Client: How does a binder grip a surface where charged groups sit beside greasy side chains and exposed backbone? That is the problem at this site on Ribonuclease P protein component 1.

The target sequence: MITPQNILRHELTGLDVRVEQAQNQYLNGISGLVVRETRHMVFVKTGTGVKKVAKKGVIFRFTLPSGKRVDVTGAVLDMAPEKRINMRIKR

The starting minibinder: SNKLFNLEAYAGNKEAFADAVAEQFQAAVGMGSKRALKEYLSELRKNKKYMSKSTFKKLESIVEKMIKDGPSQKLMDDFNDVLMAWVAQ

This is the structural model for those sequences.
């Protein structure tokens, strides 16, 4: 079960997402369904098509299946999804 | 300024290469200056051999138009569409 506490260790595909803040103004407010994730990109299906959003320089707001919203700094996601899912998170 | 920029490291992985190209483009646009876009265009040209000739020419044309006319959502979308089409081949 994905939670705010373990989101960094989960696949992001299938979550609702919104770009809450971005250095590149043309990424601000992109929202929709995460359909693919790569090392540097989150692919978001929007009403106008699939958008590629670079992870660095943005803050994502994910909506979890529980309905909870989690803000994640994109730079912490900027790695291969399989590496992130398996990484040991320091506390 | 672009840590992904030895694009040769991604040779043989088309999606990873396209991913790095797109990330650098979005960063260059985010800097908000013609100088950043001109520097990006120079890096793109240095790496033209790692993509199809037609893909490179389309990406080059989009960046040149952005330098001339300024950034726009349409040009951002066009750039990403060219890369996604190339990866899908």
């Amino acid at each position: 079960m994905i939670t705010p506490q373990n989101i960094l260790r989960h696949e992001l595909t299938g979550l609702d997402v919104r770009v809450e803040q971005a250095q590149n103004q043309y990424l601000n407010g992109i929202s929709g369904l995460v359909v693919r994730e790569t090392r540097h990109m989150v692919f978001v299906k929007t009403g106008t098509g699939v958008k590629k959003v670079a992870k660095k320089g943005v803050i994502f707001r994910f909506t979890l299946p529980s309905g909870k919203r989690v803000d994640v700094t994109g730079a912490v996601l900027d790695m291969a999804p399989e590496k992130r899912i398996n990484m040991r998170i320091k506390r | 300024s672009n840590k992904l920029f030895n694009l040769e490291a991604y040779a043989g992985n088309k999606e990873a290469f396209a991913d790095a190209v797109a990330e650098q483009f979005q960063a260059a646009v985010g800097m908000g200056s013609k100088r950043a876009l001109k520097e990006y265009l120079s890096e793109l040209r240095k790496n033209k051999k790692y993509m199809s000739k037609s893909t490179f020419k389309k990406l080059e044309s989009i960046v040149e138009k952005m330098i001339k006319d300024g950034p726009s959502q349409k040009l951002m979308d066009d750039f990403n569409d060219v890369l996604m089409a190339w990866v899908a081949q």

Consultant: It has to cover the nonpolar patches while finding partners for the polar groups it buries. This design uses helices 1 and 4 and a loop. Each trial is compared with the parent, the best design so far. All structures and binding effects here are computed predictions, not laboratory measurements.

Client: Take D to Y at position 19, in helix 1, where the aspartate hydrogen-bonds to target T38 and rests against M41. Would that variant bind less well than the parent?

Consultant: Yes, far less well, by prediction. No reliable bound arrangement emerges. The ring may be too bulky, or losing the carboxylate may be enough.

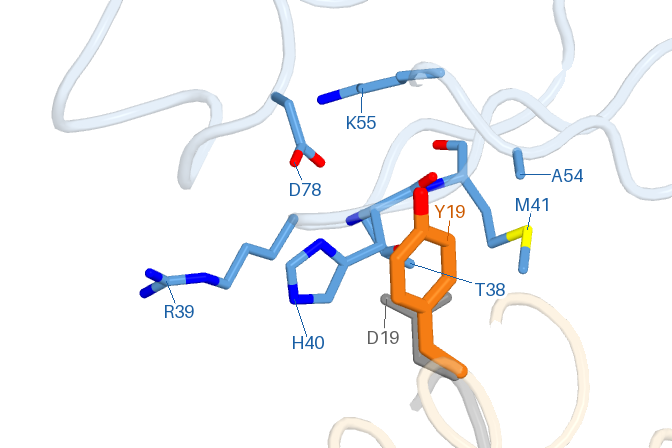
D to Y at position 19, overlaid on the parent's pose, with the old side chain gray, the new one orange and target residues, including T38 and M41, blue. Throughout, dashed lines are the polar contacts of just the one model drawn; the text follows the consensus of the predictions, so the two can differ.

Client: Binder K3, in a loop, has no lasting target contact. How does K to F at position 3 compare?

Consultant: It is predicted to bind much as the parent does. Phenylalanine finds no steady partner either, which probably explains it. The parent stays.

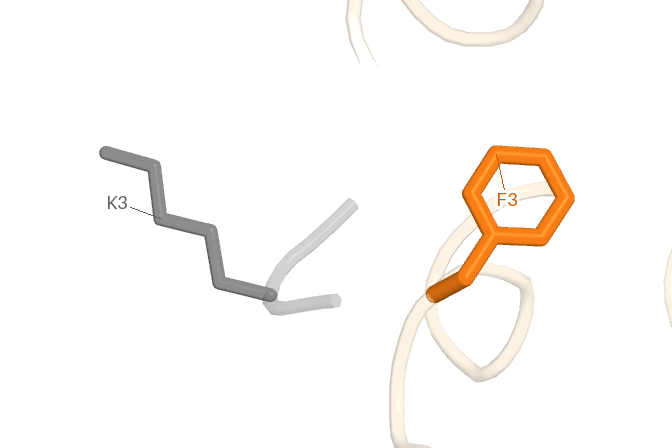
K to F at position 3, with the parent overlaid on the new pose and no target residue nearby.

Client: Rate G to L at position 30. This helix 1 glycine just grazes target Q23 and N24.

Consultant: Very harmful, the prediction says, with no convincing pose. There may be no room for a side chain against that target loop.

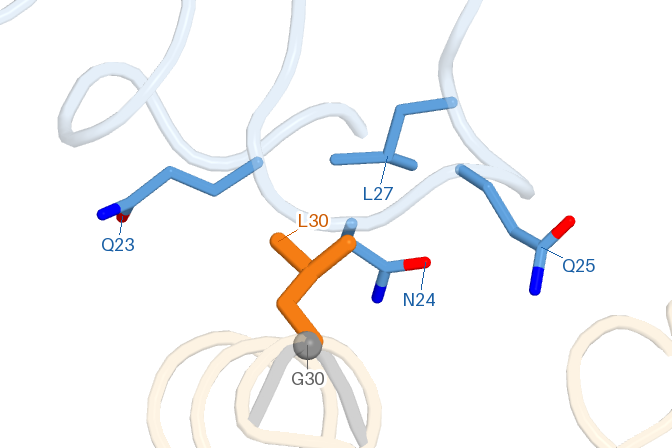
G to L at position 30, overlaid on the parent's pose near target Q23, N24, Q25 and L27.

Client: Would G to N at position 30, beside the same target residues, weaken binding?

Consultant: Yes, the predicted loss is large, and the binder's placement is again uncertain. Polar and greasy replacements both fail, suggesting that glycine's size or backbone freedom matters.

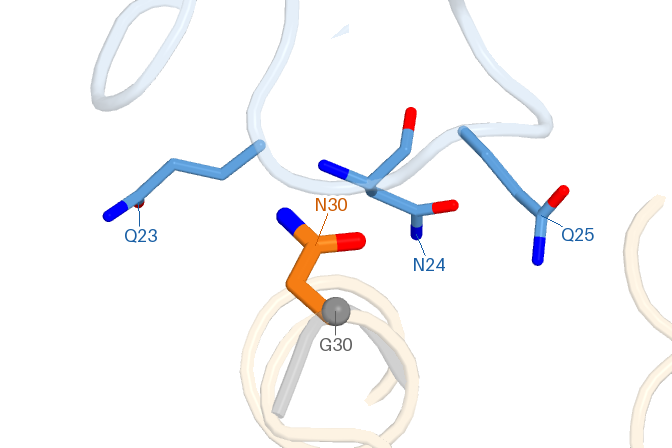
G to N at position 30, overlaid on the parent's pose near target Q23, N24 and Q25.

Client: Describe the effect of L to Y at position 83, in helix 4, where leucine only brushes target K52.

Consultant: Modelled binding is weaker than the parent's. Tyrosine lies against target F43 and K52 and hydrogen-bonds to K52, while binder N80 gains a bond to the backbone of target V50. But binder D19 loses its packing with target M41, as does binder N80 with target K52. The ring may win contacts by disturbing the wider fit.

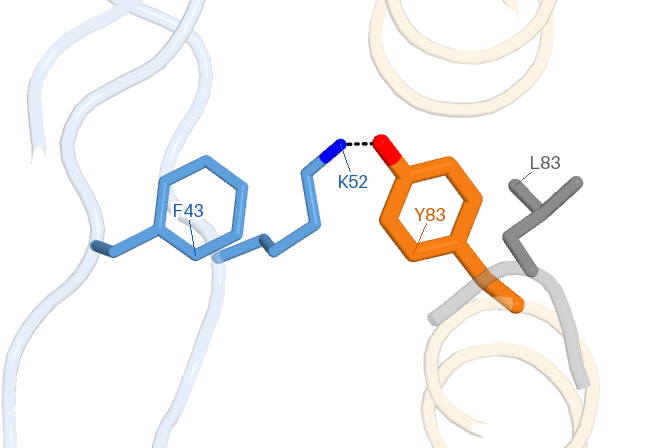
L to Y at position 83, beside target F43 and K52.

Client: How would you rate D to A at position 19, the aspartate that meets target T38 and M41?

Consultant: Most likely very harmful, with no dependable complex predicted. Alanine is small, so crowding cannot be the whole story here; the missing hydrogen bond may matter.

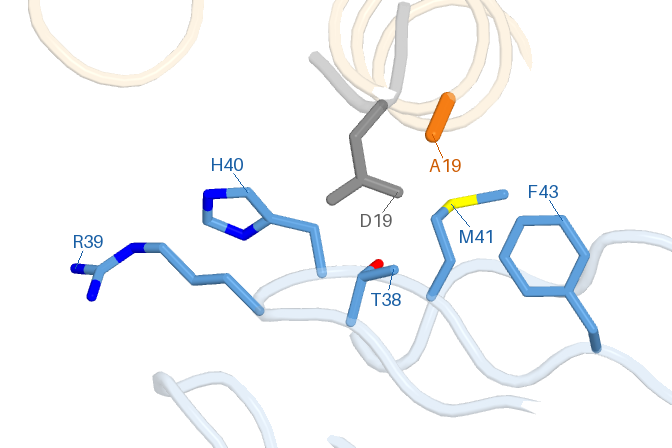
D to A at position 19, near target T38, H40 and M41.

Client: Would D to S at position 19, offering target T38 a hydroxyl instead, bind less well than the parent?

Consultant: Yes, far weaker binding is expected, without a settled pose. Serine can hydrogen-bond, but presumably lacks the necessary reach or charge.

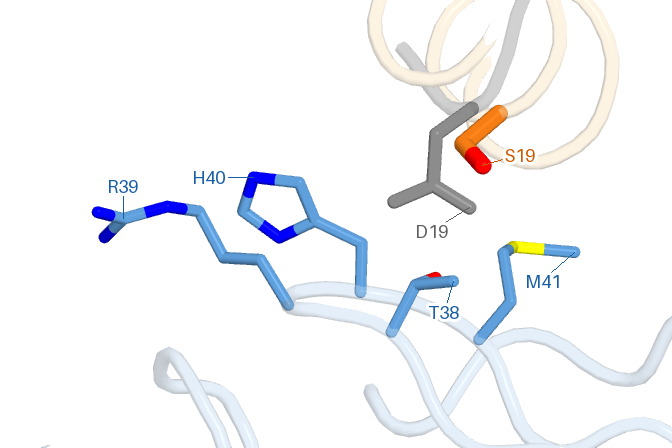
D to S at position 19, near target T38, R39, H40 and M41.

Client: Binder Q26, in helix 1, touches target L27 and A54 and hydrogen-bonds to the target backbone at K52 and A54. Its own backbone bonds to target N24. How does Q to M at position 26 compare?

Consultant: It is predicted to bind far more weakly, with no trustworthy placement. Methionine is similarly long but has no amide, so it may cover backbone groups without satisfying them.

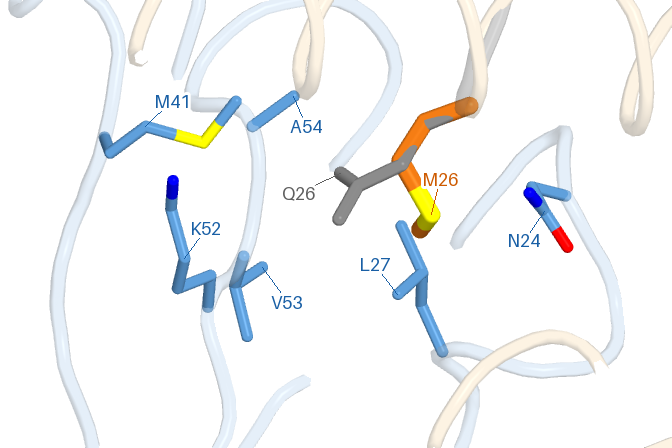
Q to M at position 26, overlaid on the parent's pose near target N24, K52 and A54.

Client: Rate D to V at position 19, again at the contact with target T38 and M41.

Consultant: Strongly harmful in the prediction, and the pose is unresolved. A nonpolar group beside target M41 apparently cannot replace the carboxylate, which every substitute tried here lacks.

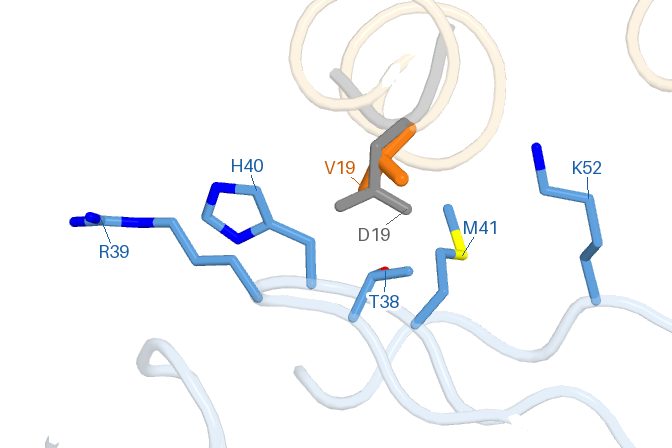
D to V at position 19, overlaid on the parent's pose near target T38, M41 and K52.

Client: Would T in place of the glutamine that bonds to the target backbone, Q to T at position 26, bind less well?

Consultant: No, about as well, by prediction, so the parent stays. Threonine keeps the backbone bond to target N24 and touches N24 and A54, but loses glutamine's other hydrogen bonds. Binder A22 takes over from D19 against target M41, and binder Q73 bonds to the backbone of target Y26. These adjustments may compensate, and a short polar group may leave the target backbone open to water where methionine would not.

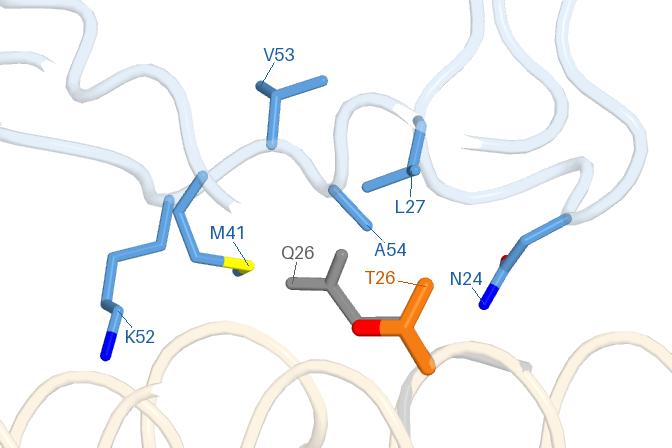
Q to T at position 26, near target N24, K52 and A54.

Client: Describe E to K at position 15. This helix 1 glutamate forms a salt bridge with target R36 and leans on T38.

Consultant: Computed binding is far weaker, with no clear pose. Reversing the charge probably turns attraction to the arginine into repulsion.

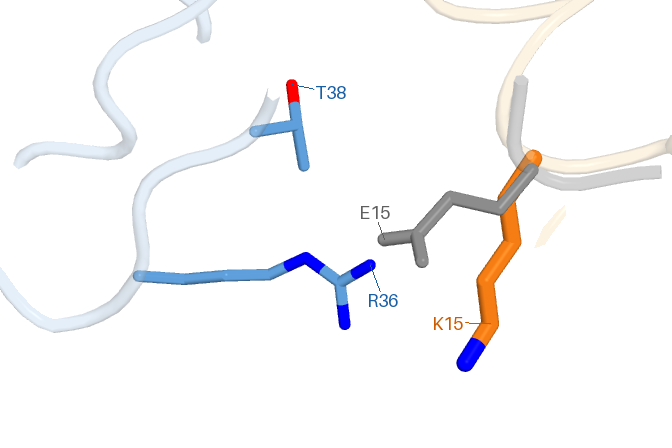
E to K at position 15, beside target R36 and T38.

Client: Rate N to D at position 13, a loop residue without a persistent target contact.

Consultant: Beneficial, the prediction suggests, and this becomes the parent. Aspartate makes no persistent contact either, so contacts do not explain the gain. Longer-range attraction to the site's positive residues is one possibility.

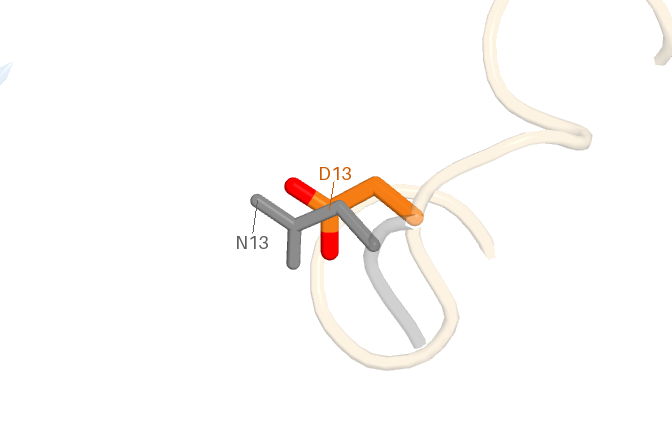
N to D at position 13, with no target residue close enough to draw.

Client: With binder D13 carried forward, would T to S at position 55 weaken binding? That threonine, in helix 3, has no regular target partner.

Consultant: No, it is predicted to bind better, and the new parent carries both changes. Serine also lacks a target partner, but binder A22 now meets target K52, and binder N80 meets target K51. Removing a methyl group may let the helices settle differently.

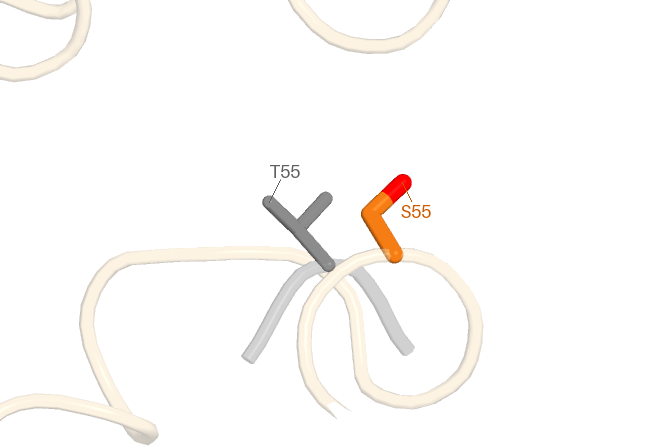
T to S at position 55, with no target residue in range.

Client: How does Q to M at position 26 fare in this parent? Glutamine still touches target L27 and has its bonds with N24, K52 and A54.

Consultant: Expected binding is again far weaker, and no credible pose appears. The improvements elsewhere do not seem to offset a long nonpolar side chain facing polar backbone.

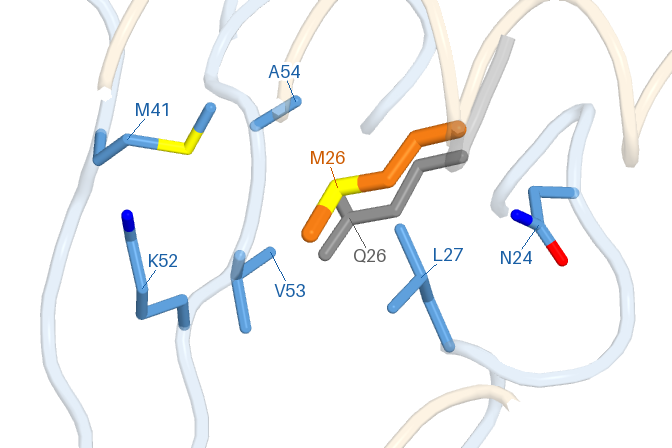
Q to M at position 26, near target N24, L27, K52 and A54.

Client: Rate L to R at position 83, the leucine that lightly touches target K52.

Consultant: Very harmful, going by the prediction, with no well-defined complex. Arginine may repel that lysine. Since uncharged tyrosine also loses ground, leucine's shape may matter too.

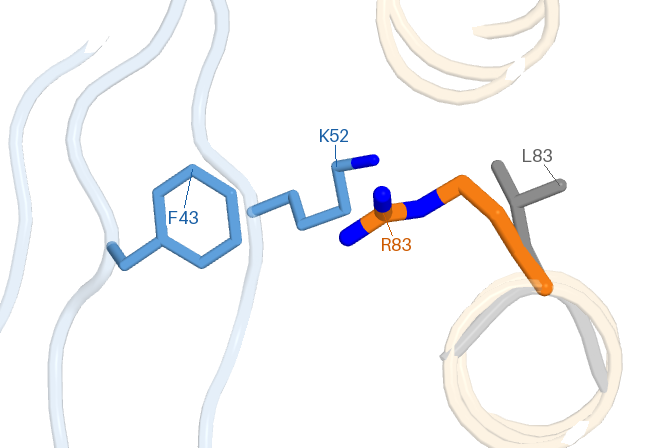
L to R at position 83, overlaid on the parent's pose beside target F43 and K52.

Client: Binder V29, in helix 1, nestles against target N24 and Y26. Would V to L at position 29 bind less well?

Consultant: Yes, far less well, as modelled. Leucine keeps the contact with target N24 but loses Y26, although binder M76 now reaches target L27. Valine's compact branching probably fits the aromatic ring better.

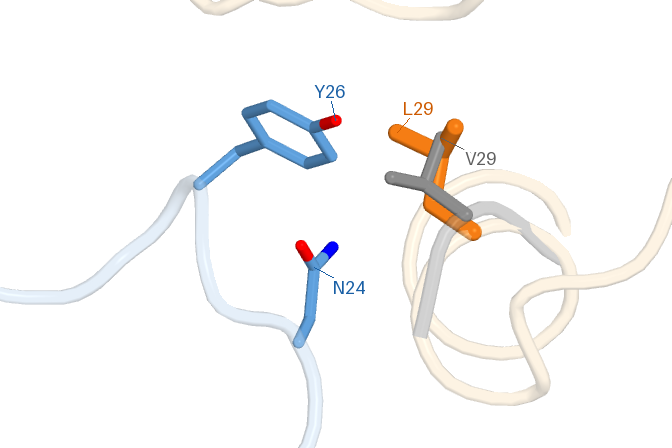
V to L at position 29, beside target N24 and Y26.

Client: Describe A to S at position 18, in helix 1, where alanine scarcely reaches target K52.

Consultant: Predicted binding is about the same, so the change is not kept. Serine hydrogen-bonds to target K52 through both backbone and side chain, but those bonds may only repay the cost of displacing water.

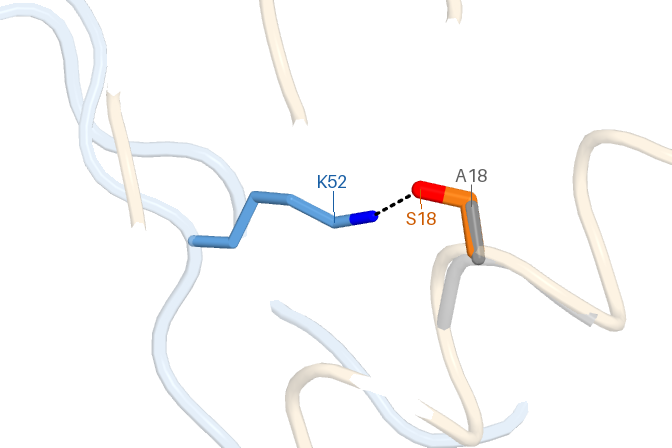
A to S at position 18, beside target K52.

Client: Which design comes out best overall?

Consultant: The one combining N to D at position 13 with T to S at position 55. It is predicted to bind far better than the start, with a confidently modelled interface.

Its sequence: SNKLFNLEAYAGDKEAFADAVAEQFQAAVGMGSKRALKEYLSELRKNKKYMSKSSFKKLESIVEKMIKDGPSQKLMDDFNDVLMAWVAQ

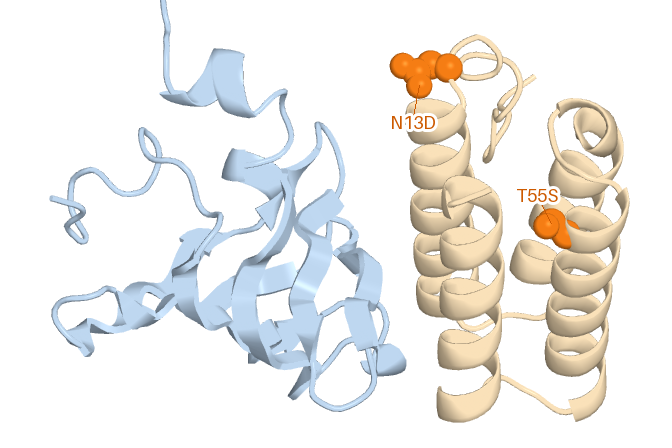
The whole final complex, with the target pale blue, the binder pale orange and the changed side chains, D13 and S55, as orange spheres.

Client: So what does this target want from a binder?

Consultant: The predictions favor acidic side chains facing its positive ones. In the final design, binder E15 pairs with target R36, and binder D77 with target K51. Binder D19 pairs with target K52 and hydrogen-bonds to T38. Further along helix 1, they favor polar glutamine or threonine at 26, compact valine at 29 and glycine at 30.

Binder P71, Q73 and M76 gather around target Y26, binder N80 bonds to the target backbone, and nonpolar binder M84 covers target F43, V50 and K52. Like D77, these are never varied, so their importance is inferred from contacts alone.

The predictions argue against removing the acid at 19, reversing the charge at 15, placing methionine at 26, enlarging 29 or 30, or replacing leucine at 83 with tyrosine or arginine. Extra hydrogen bonds do not guarantee a gain. They favor preserving the contact face and exploring positions away from it, where both predicted improvements arise.